The target was a type II toxin-antitoxin system toxin of the RelE/ParE family, from Mobiluncus mulieris. The site lay mainly along its N-terminal strand and the helices that follow, with part of the C-terminal helix alongside. The binder was an antibody Fv. All structures and binding outcomes here are model predictions, and experiments might show something different.

Target sequence: MSWEIIFSDEVAAWYQGLDLKTMNKADAVLSLLAEKGNQLRMPHSKALGSGLYELRFDANRVSHRITYVFEPVAKVITLTAFRKQRQNERQEIERARRVQERYLRAREEGKRDD

Starting binder: VH: QVQLVQSGAEVKKPGSSVKVSCKASGGFFKILPTSWVRQAPGQGLEWMGWIIPNSGKTNYAQKFQGRVIITADESSNTAYMELNSLKSEDTAVYYCAKMLKIFPDPSGDWGSRLFFIWGQGTMVTVSS VL: DIVLTQTPLSLPVSLGDQASISCRSSQSLVYSNGNDLLHWYLQKPGQSPKLLIYKASNRASGVPDRFSGSGSGTDFTLKISRVEAEDLGVYFCSQDTYDYEFTFGAGTKLELK

The predicted pose of the binder on its target:
């Protein structure tokens, strides 16, 4: 089964700005996520609780994270992208949860920006 | 930098067919849709259809339904567009382009779809 | 189909001028979430199109802030606050609303006087 990868505005802007080497690595892990969906496990994916997940890869000695959620009919909704650093990880995960909450609220209201 | 490299220019007669290739080099190809868009001389852009290479799922513009066939070879990172029953008005530059589908659309069915990487274009001339 | 009408078709400028390009849609481009599904591309001479602005007003990655998009519903404007030589080319608006196929405007050529 193939899962559809849908980019948030943040993740799309981040992806468009990647250098070639980093984009190739991101492509590989995103392709793996599209193939495996909710079966993807460590080291490529980590569950963060409450339906939030992070996709993980290294490129050019930088650890990258893409946070995401699953949606019905085999969809992956990406939320945030960040470079993992020892001191920023908690902040970035908390930020990703706020983005997740905004997304879920918009879905429940039946409108995305209202 | 991801590049989409297209096959060379072609001169065709009315009633024949053309098949244009689009090879992705140094980049991601498989889960992003590849669209075909054409531009007649001195004219605007016209969307023809797209394919998602890893699933083979296609969507064709109604104007080209029945005449266009879009395929992909995942192993070679190449998409193809075949246009049949050529007419003089099919003379155009044909582009391939990679698409991103952008949130926020909670259903995932109707988010923005942007052409963010384009091939160099392939001139197809249809003349008697 | 949704028809996008751009004006002007040709826009002569001097470097440093402000430029303004209009795109008018035959139907509202407002999506159910209030977003306008109107995008802008630039095709520089001898090059393929490149994304500039998406959803009426969001700059794509790497696009300078001298580019701005505005408008809603059926009327949209792309502005360049100070034209530079690298901005010359043909600007296209496009739409991707759910119920209709992708369409593009005929283009506006930004060129030196």
């Amino acid at each position: 089964m193939s899962w559809e990868i849908i980019f948030s505005d943040e993740v799309a802007a981040w992806y468009q700005g990647l250098d070639l080497k980093t984009m190739n690595k991101a492509d590989a892990v995103l392709s793996l996520l599209a193939e495996k969906g909710n079966q993807l496990r460590m080291p490529h994916s980590k569950a963060l609780g409450s339906g939030l997940y992070e996709l993980r890869f290294d490129a050019n000695r930088v650890s990258h994270r893409i946070t995401y959620v699953f949606e019905p009919v085999a969809k992956v909704i990406t939320l945030t992208a960040f470079r993992k650093q020892r001191q920023n990880e908690r902040q970035e995960i908390e930020r990703a949860r706020r983005v997740q909450e905004r997304y879920l609220r918009a879905r429940e209201e039946g409108k995305r920006d209202d | 930098q991801v590049q989409l490299v297209q096959s060379g220019a072609e001169v065709k007669k009315p009633g024949s067919s053309v098949k244009v290739s689009c090879k992705a080099s140094g980049g991601f190809f498989k889960i992003l849709p590849t669209s075909w868009v054409r531009q007649a001389p001195g004219q605007g852009l016209e969307w023809m259809g797209w394919i998602i290479p890893n699933s083979g799922k296609t969507n064709y513009a109604q104007k080209f339904q029945g005449r266009v066939i879009i395929t992909a070879d995942e192993s070679s990172n190449t998409a193809y567009m075949e246009l049949n029953s050529l007419k003089s008005e099919d003379t155009a530059v044909y582009y391939c382009a990679k698409m991103l589908k952008i949130f926020p659309d909670p259903s995932g069915d109707w988010g923005s779809r942007l052409f963010f990487i384009w091939g160099q274009g392939t001139m197809v001339t249809v003349s008697s | 189909d949704i028809v996008l009408t751009q004006t002007p078709l040709s826009l002569p400028v001097s470097l440093g001028d402000q430029a303004s390009i209009s795109c008018r849609s035959s139907q509202s481009l407002v999506y159910s979430n209030g977003n306008d599904l109107l995008h802008w591309y630039l095709q520089k001479p001898g090059q393929s199109p490149k994304l500039l602005i998406y959803k009426a007003s969001n700059r794509a990655s790497g696009v300078p802030d001298r580019f701005s998009g505005s408008g809603s519903g059926t009327d949209f404007t792309l502005k360049i606050s100070r034209v530079e030589a690298e901005d010359l080319g043909v600007y296209f608006c496009s739409q991707d609303t759910y119920d209709y196929e992708f369409t593009f405007g005929a283009g506006t050529k930004l060129e030196l006087k």

Numbering runs sequentially along each chain and follows no antibody scheme. Binder residues and runs of mutations are labelled heavy or light, and unlabelled residues belong to the target. The starting binder served as the first lead.

Round 1 tested heavy L100->M/F103->L in CDR-H3. Heavy L100 had packed on F7 and Q16, while heavy F103 lay against I77 and formed a backbone hydrogen bond with F7. With these mutations, the binder was predicted to hold the target about as firmly, and the lead was unchanged. The methionine touched F7 and A12, and the leucine kept its predecessor's contacts and added I6. Both swaps preserved hydrophobic character, which probably explains why they were tolerated.

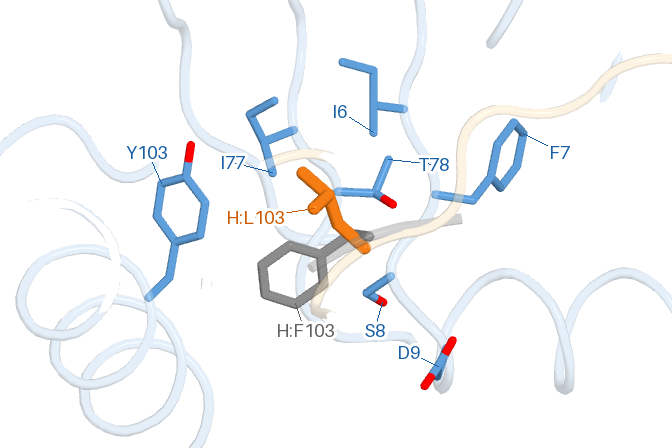
Heavy F103->L near I6, F7, I77 and Y103, with the old side chain in gray, the new one in orange and target residues in blue. The close-ups each come from a single predicted structure, whose polar contacts are dashed; the text follows the consensus of the predictions, so the two can differ.

Round 2 introduced heavy F29->H/I52->N/G108->A. Heavy F29 and heavy I52 had no persistent contact with the target, and heavy G108 only grazed I6 and K75. This variant was modelled as binding better and became the current lead. The histidine settled against D27, the asparagine stayed clear of the target, and the alanine brushed K75. A polar ring may suit an acidic neighbor better than phenylalanine does, although no mutation was tested separately.

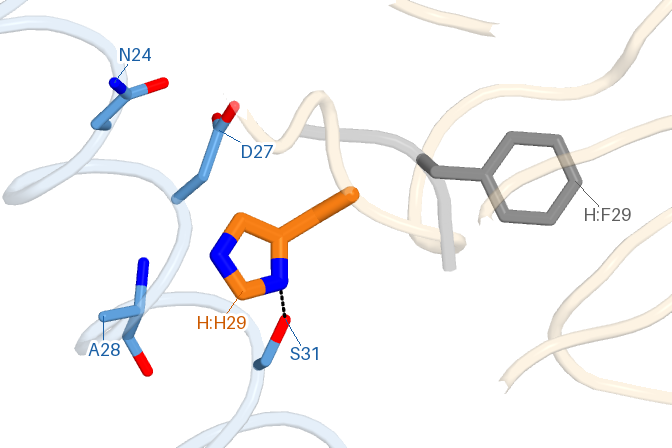
Heavy F29->H with N24, D27, A28 and S31 of the target.

Round 3 combined heavy F103->L/G111->V. In the current lead, heavy F103 packed on I6, I77 and Y103 and made backbone hydrogen bonds with F7, S8 and D9, whereas heavy G111 made no lasting contact. The pair seemed to help predicted binding and was carried forward. The leucine retained I6 and Y103, though the backbone bonds were not seen in this model, and the valine reached I6. Heavy P106 also gained Y103. Added nonpolar cover over I6 is a plausible reason, but the valine's share was not isolated.

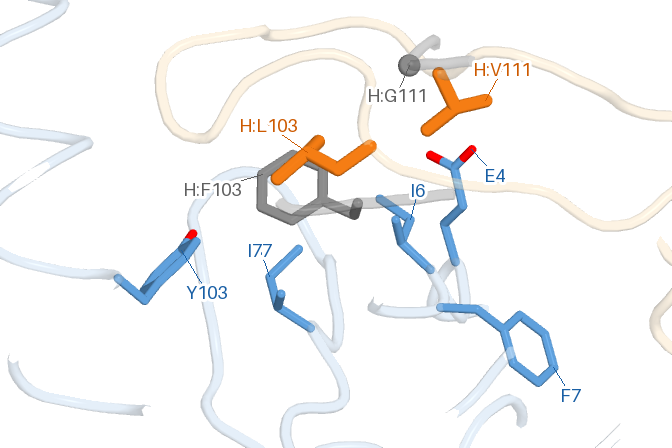
Heavy F103->L/G111->V beside E4, I6, F7, I77 and Y103.

Round 4 paired heavy F116->D with light N33->V. The phenylalanine had rested on Y15, Q16 and M23, and the asparagine had only skimmed G110. According to the model, these mutations likely diminished binding sharply, and they were dropped. The aspartate hydrogen-bonded to Q16 but made none of the former packing contacts, the valine did not engage the target, and the pose shifted. A charge against this largely nonpolar patch was probably costly, though the light-chain mutation may have contributed.

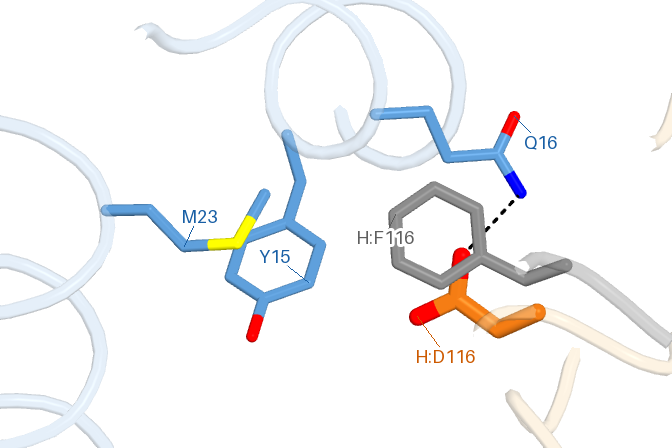
Heavy F116->D with the target's Y15, Q16 and M23.

Round 5 tested heavy H29->R/L100->M/F116->L. In the current lead, heavy H29 was only marginally in contact with D27, heavy L100 packed on F7, Y15 and Q16, and heavy F116 covered Y15, Q16 and M23. Predicted affinity stayed near the lead's baseline, so the lead was retained. The arginine formed a salt bridge with D27, hydrogen-bonded to N24 and lay against M23. The methionine traded Q16 for A12, and the leucine kept only Q16. Gains and losses may have cancelled, or the new polar bonds may have been worth little in competition with water.

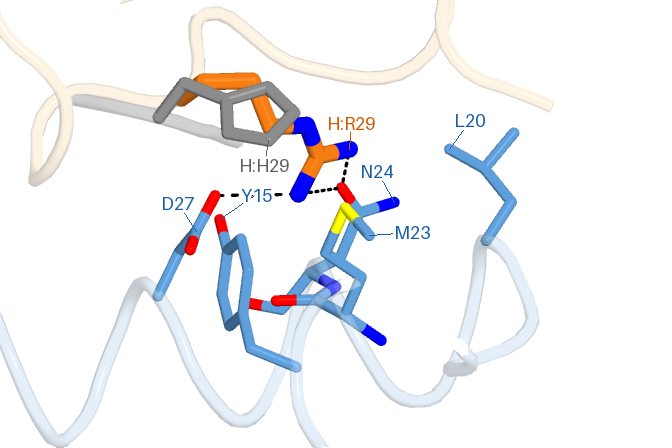
Heavy H29->R near Y15, L20, M23, N24 and D27.

Round 6 made the single mutation heavy F116->P, again replacing the ring that lay on Y15, Q16 and M23. With proline, the binder was predicted to hold the target far less firmly, and the variant was discarded. Only the Q16 contact remained at this position. Leucine had kept no more than that in round 5 without an overall penalty, so lost contacts were probably not the whole cause. Proline also lacks a backbone NH and restricts the chain, which may have strained the base of CDR-H3.

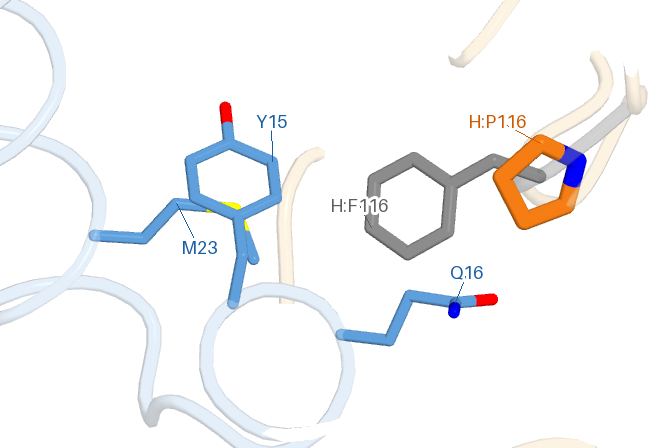
Heavy F116->P shown against Y15, Q16 and M23.

Round 7 brought together heavy L100->M/P106->Y. The leucine had touched F7, Y15 and Q16, and the proline Y103, A106 and R107. The resulting variant was computed to bind better and took over as the current lead. The methionine added A12 to the leucine's contacts, while the tyrosine packed on R102 and Y103. Methionine had already appeared in two neutral combinations, which hints that the aromatic ring against the C-terminal helix mattered, but the backgrounds differed and the credit remained shared.

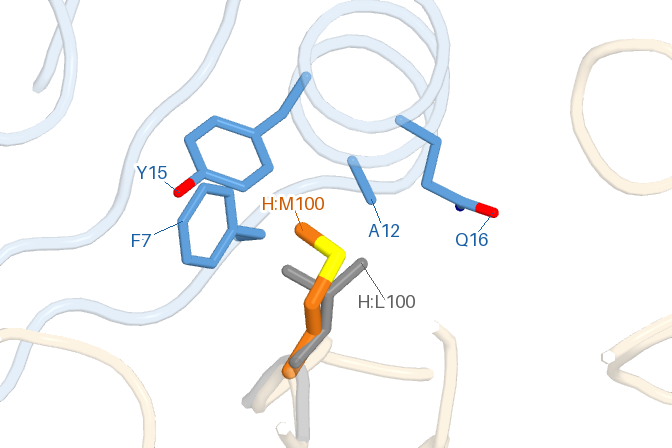
Heavy L100->M among F7, A12, Y15 and Q16.

Round 8 tested heavy F28->L/F116->I with light Y31->L. Heavy F28 had grazed D27, heavy F116 still covered Y15, Q16 and M23, and light Y31 had no regular target contact. The set appeared to help binding in the model, and all three mutations were kept. Heavy L28 packed on D27, heavy I116 held Y15 and Q16, and light L31 remained off the interface. Heavy I31 also gained D27, and heavy N54 came against S2. Smaller hydrophobic side chains may have let the loops seat more closely; evidently the position facing Y15 did not need an aromatic ring.

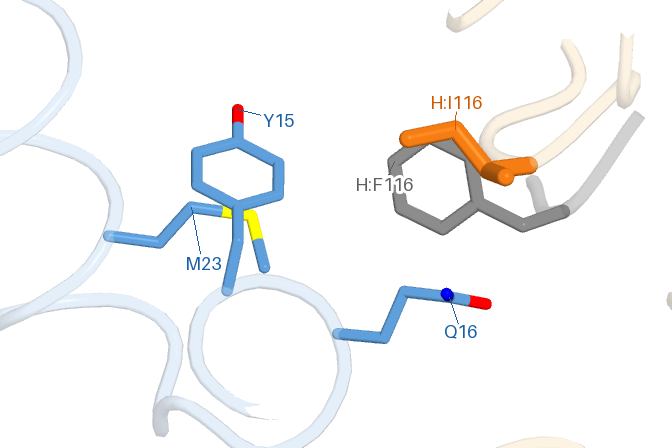
Heavy F116->I alongside Y15, Q16 and M23.

Round 9 paired heavy L28->I with light K55->A. The leucine had packed on D27, and the lysine had formed a salt bridge with D9. The model suggested little or no effect on binding, and the current lead stood. The isoleucine made a backbone hydrogen bond to D27, and the alanine lost touch with the target. Elsewhere, heavy D105 gained a backbone hydrogen bond to D9, and heavy Y106 bonded to the backbone of L79. The salt bridge therefore looked dispensable, or at least replaceable.

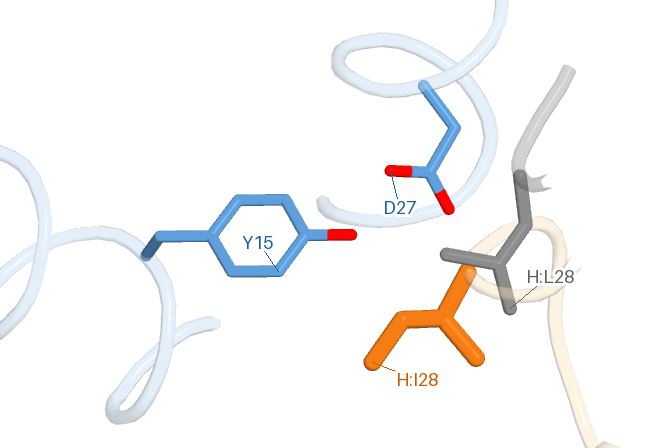
Heavy L28->I with Y15 and D27 of the target.

Round 10 introduced heavy K30->R/N54->L/I116->F. Heavy K30 had formed a salt bridge with E35, and heavy I116 had packed on Y15 and Q16. Heavy N54 had lain along S2, W3 and E4, hydrogen-bonding to the W3 backbone. Relative to the current lead, predicted affinity fell steeply, and the mutations were rejected. The arginine lost E35 and merely brushed D27 and S31, while the leucine, which has no polar side-chain group, only skimmed S2 and A34. The phenylalanine kept Y15 and Q16 and had served in earlier leads, so the lost polar contacts were the likelier cause.

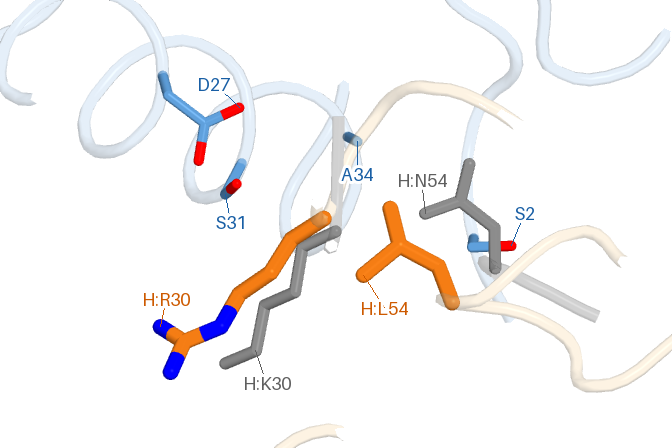
Heavy N54->L/K30->R near S2, D27, S31 and A34, with the old binder superposed on the new pose.

Round 11 tested heavy G27->R/N54->T/I116->T. The glycine had made slight contact with D27 and S31, the asparagine had engaged S2, W3 and E4, and the isoleucine had sat on Y15 and Q16. With these changes, the modelled binder held the target much less firmly, and the lead did not change. The arginine packed on A28 without forming a salt bridge. Heavy T54 scarcely reached S2, and heavy T116 kept only Q16. Threonine may have been too short at the first site and too polar at the second, and losing glycine's flexibility could also have hurt.

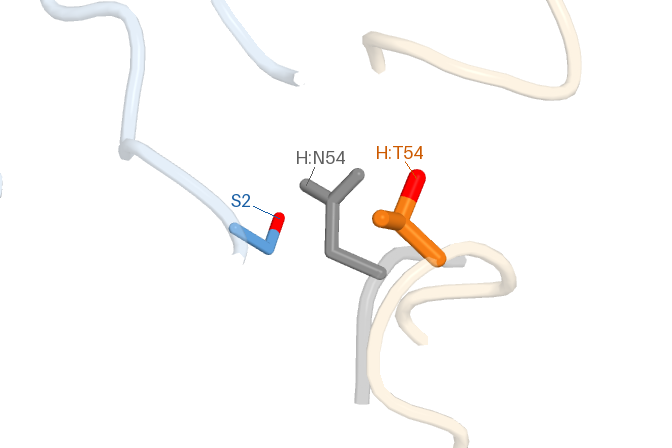
Heavy N54->T beside S2, with the old binder superposed on the new pose.

Round 12 tested heavy G27->R/N54->T/M100->R, replacing the same glycine and asparagine along with the methionine that packed on F7, A12 and Y15. This variant was predicted to bind far worse and was set aside. The model could not place it reliably on the target, so no new contacts could be assigned. A charged side chain would be expected to suit that hydrophobic patch poorly, but the other two mutations had also been present in the steep decline of round 11.

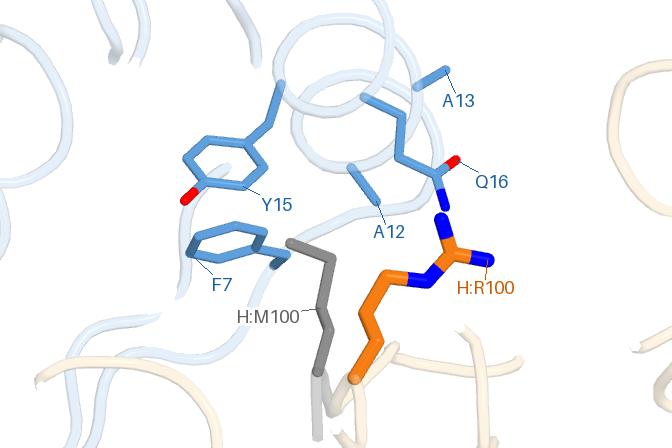
Heavy M100->R with F7, A12, A13, Y15 and Q16.

Round 13 changed only heavy L114->I, at a CDR-H3 position with no consistent target contact. The mutation seemed to help predicted binding, and the variant became the current lead. The isoleucine just grazed Q16, while heavy I116 lost its packing on that residue. These contacts did not explain the gain; an effect of the branched side chain on loop shape was one possibility.

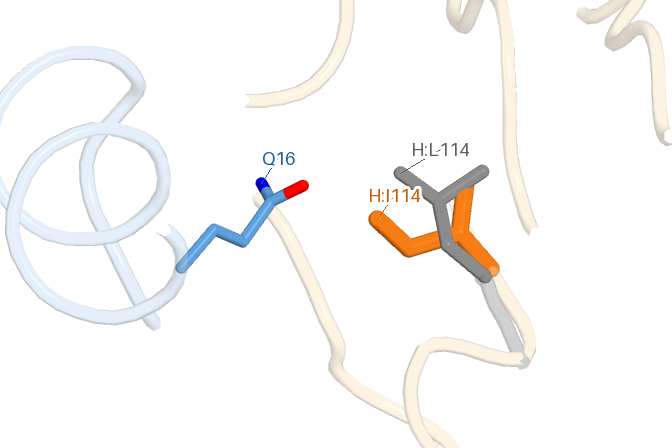
Heavy L114->I near the target's Q16.

Round 14 made the single mutation heavy L103->D. The leucine had packed on I77 and Y103 and formed a backbone hydrogen bond with F7. The model indicated that aspartate likely diminished binding, and it was not retained. The backbone bond survived, but the side-chain packing disappeared. Since both phenylalanine and leucine had been accommodated here, the position appeared to need a hydrophobic side chain in addition to its backbone pairing.

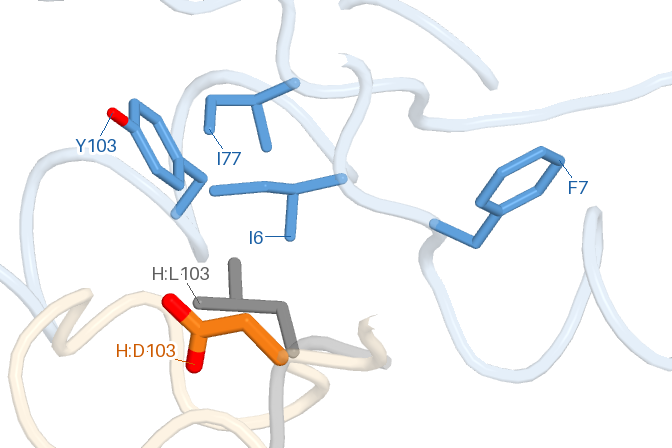
Heavy L103->D among I6, F7, I77 and Y103.

Round 15 paired heavy I114->S with light S61->E. The isoleucine had lightly touched Q16, while light S61 had packed on Q16 and hydrogen-bonded to the G17 backbone. Against the current lead, computed affinity was much lower, and the pair was dropped. Heavy S114 made no stable contact, and light E61 lost both interactions and only brushed A13. Glutamate is larger than serine and cannot donate a side-chain hydrogen bond when charged, so it probably fitted poorly, though a small polar residue in CDR-H3 may also have unsettled that loop.

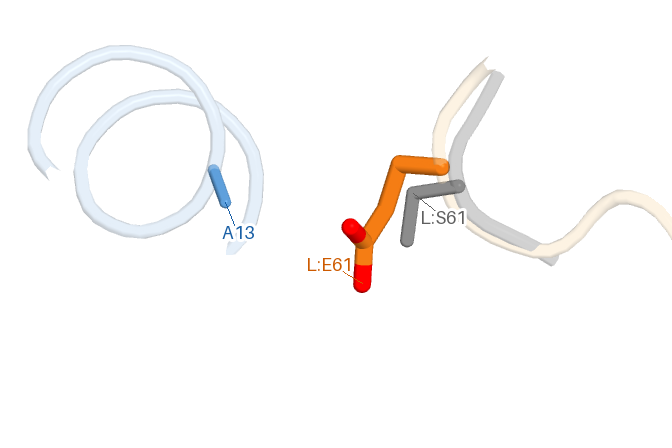
Light S61->E near A13, with the old binder superposed on the new pose.

The best design overall came from round 13. It carried heavy F28->L/F29->H/I52->N/L100->M/F103->L/P106->Y/G108->A/G111->V/L114->I/F116->I and light Y31->L. It was predicted to bind far better than the starting binder, and its interface was modelled with confidence.

Final binder: VH: QVQLVQSGAEVKKPGSSVKVSCKASGGLHKILPTSWVRQAPGQGLEWMGWINPNSGKTNYAQKFQGRVIITADESSNTAYMELNSLKSEDTAVYYCAKMMKILPDYSADWVSRIFIIWGQGTMVTVSS VL: DIVLTQTPLSLPVSLGDQASISCRSSQSLVLSNGNDLLHWYLQKPGQSPKLLIYKASNRASGVPDRFSGSGSGTDFTLKISRVEAEDLGVYFCSQDTYDYEFTFGAGTKLELK

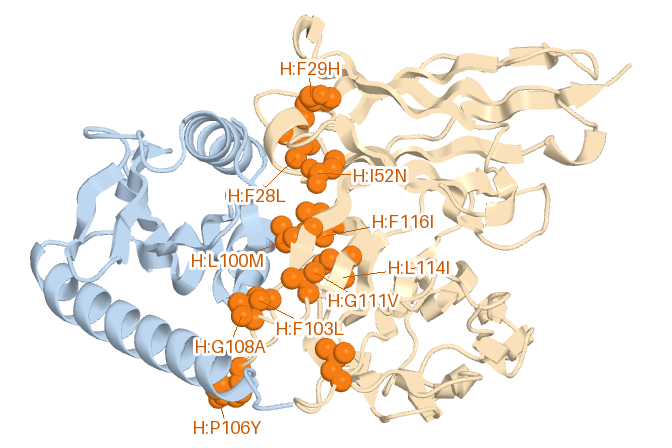
The whole final complex, with the target in pale blue, the binder in pale orange and side chains that differ from the start as orange spheres.

Taken together, the predictions favored a hydrophobic CDR-H3 laid along the target's N-terminal strand, with heavy K101 and heavy L103 hydrogen-bonded to the F7 backbone and heavy K101 paired with E4. Nonpolar side chains carried the core: heavy M100 on F7, A12 and Y15, heavy I102 on D9 and A12, heavy L103 on I77 and Y103, heavy V111 on I6, and heavy I116 on Y15. Heavy L28 and heavy I31 covered the helix around D27, and isoleucine was preferred to leucine at heavy 114. At the edges, the models favored keeping the compact hydrogen-bonding residues heavy N54 and light S61, although neither was mutated alone. Adding a salt bridge to D27 or removing the one to D9 made little net difference in the combinations tried. The clearest substitutions to avoid were proline at heavy 116 and aspartate at heavy 103. On weaker evidence from combined mutations, the predictions also disfavored arginine at heavy 27, 30 and 100, and small polar or acidic side chains at heavy 114 and 116.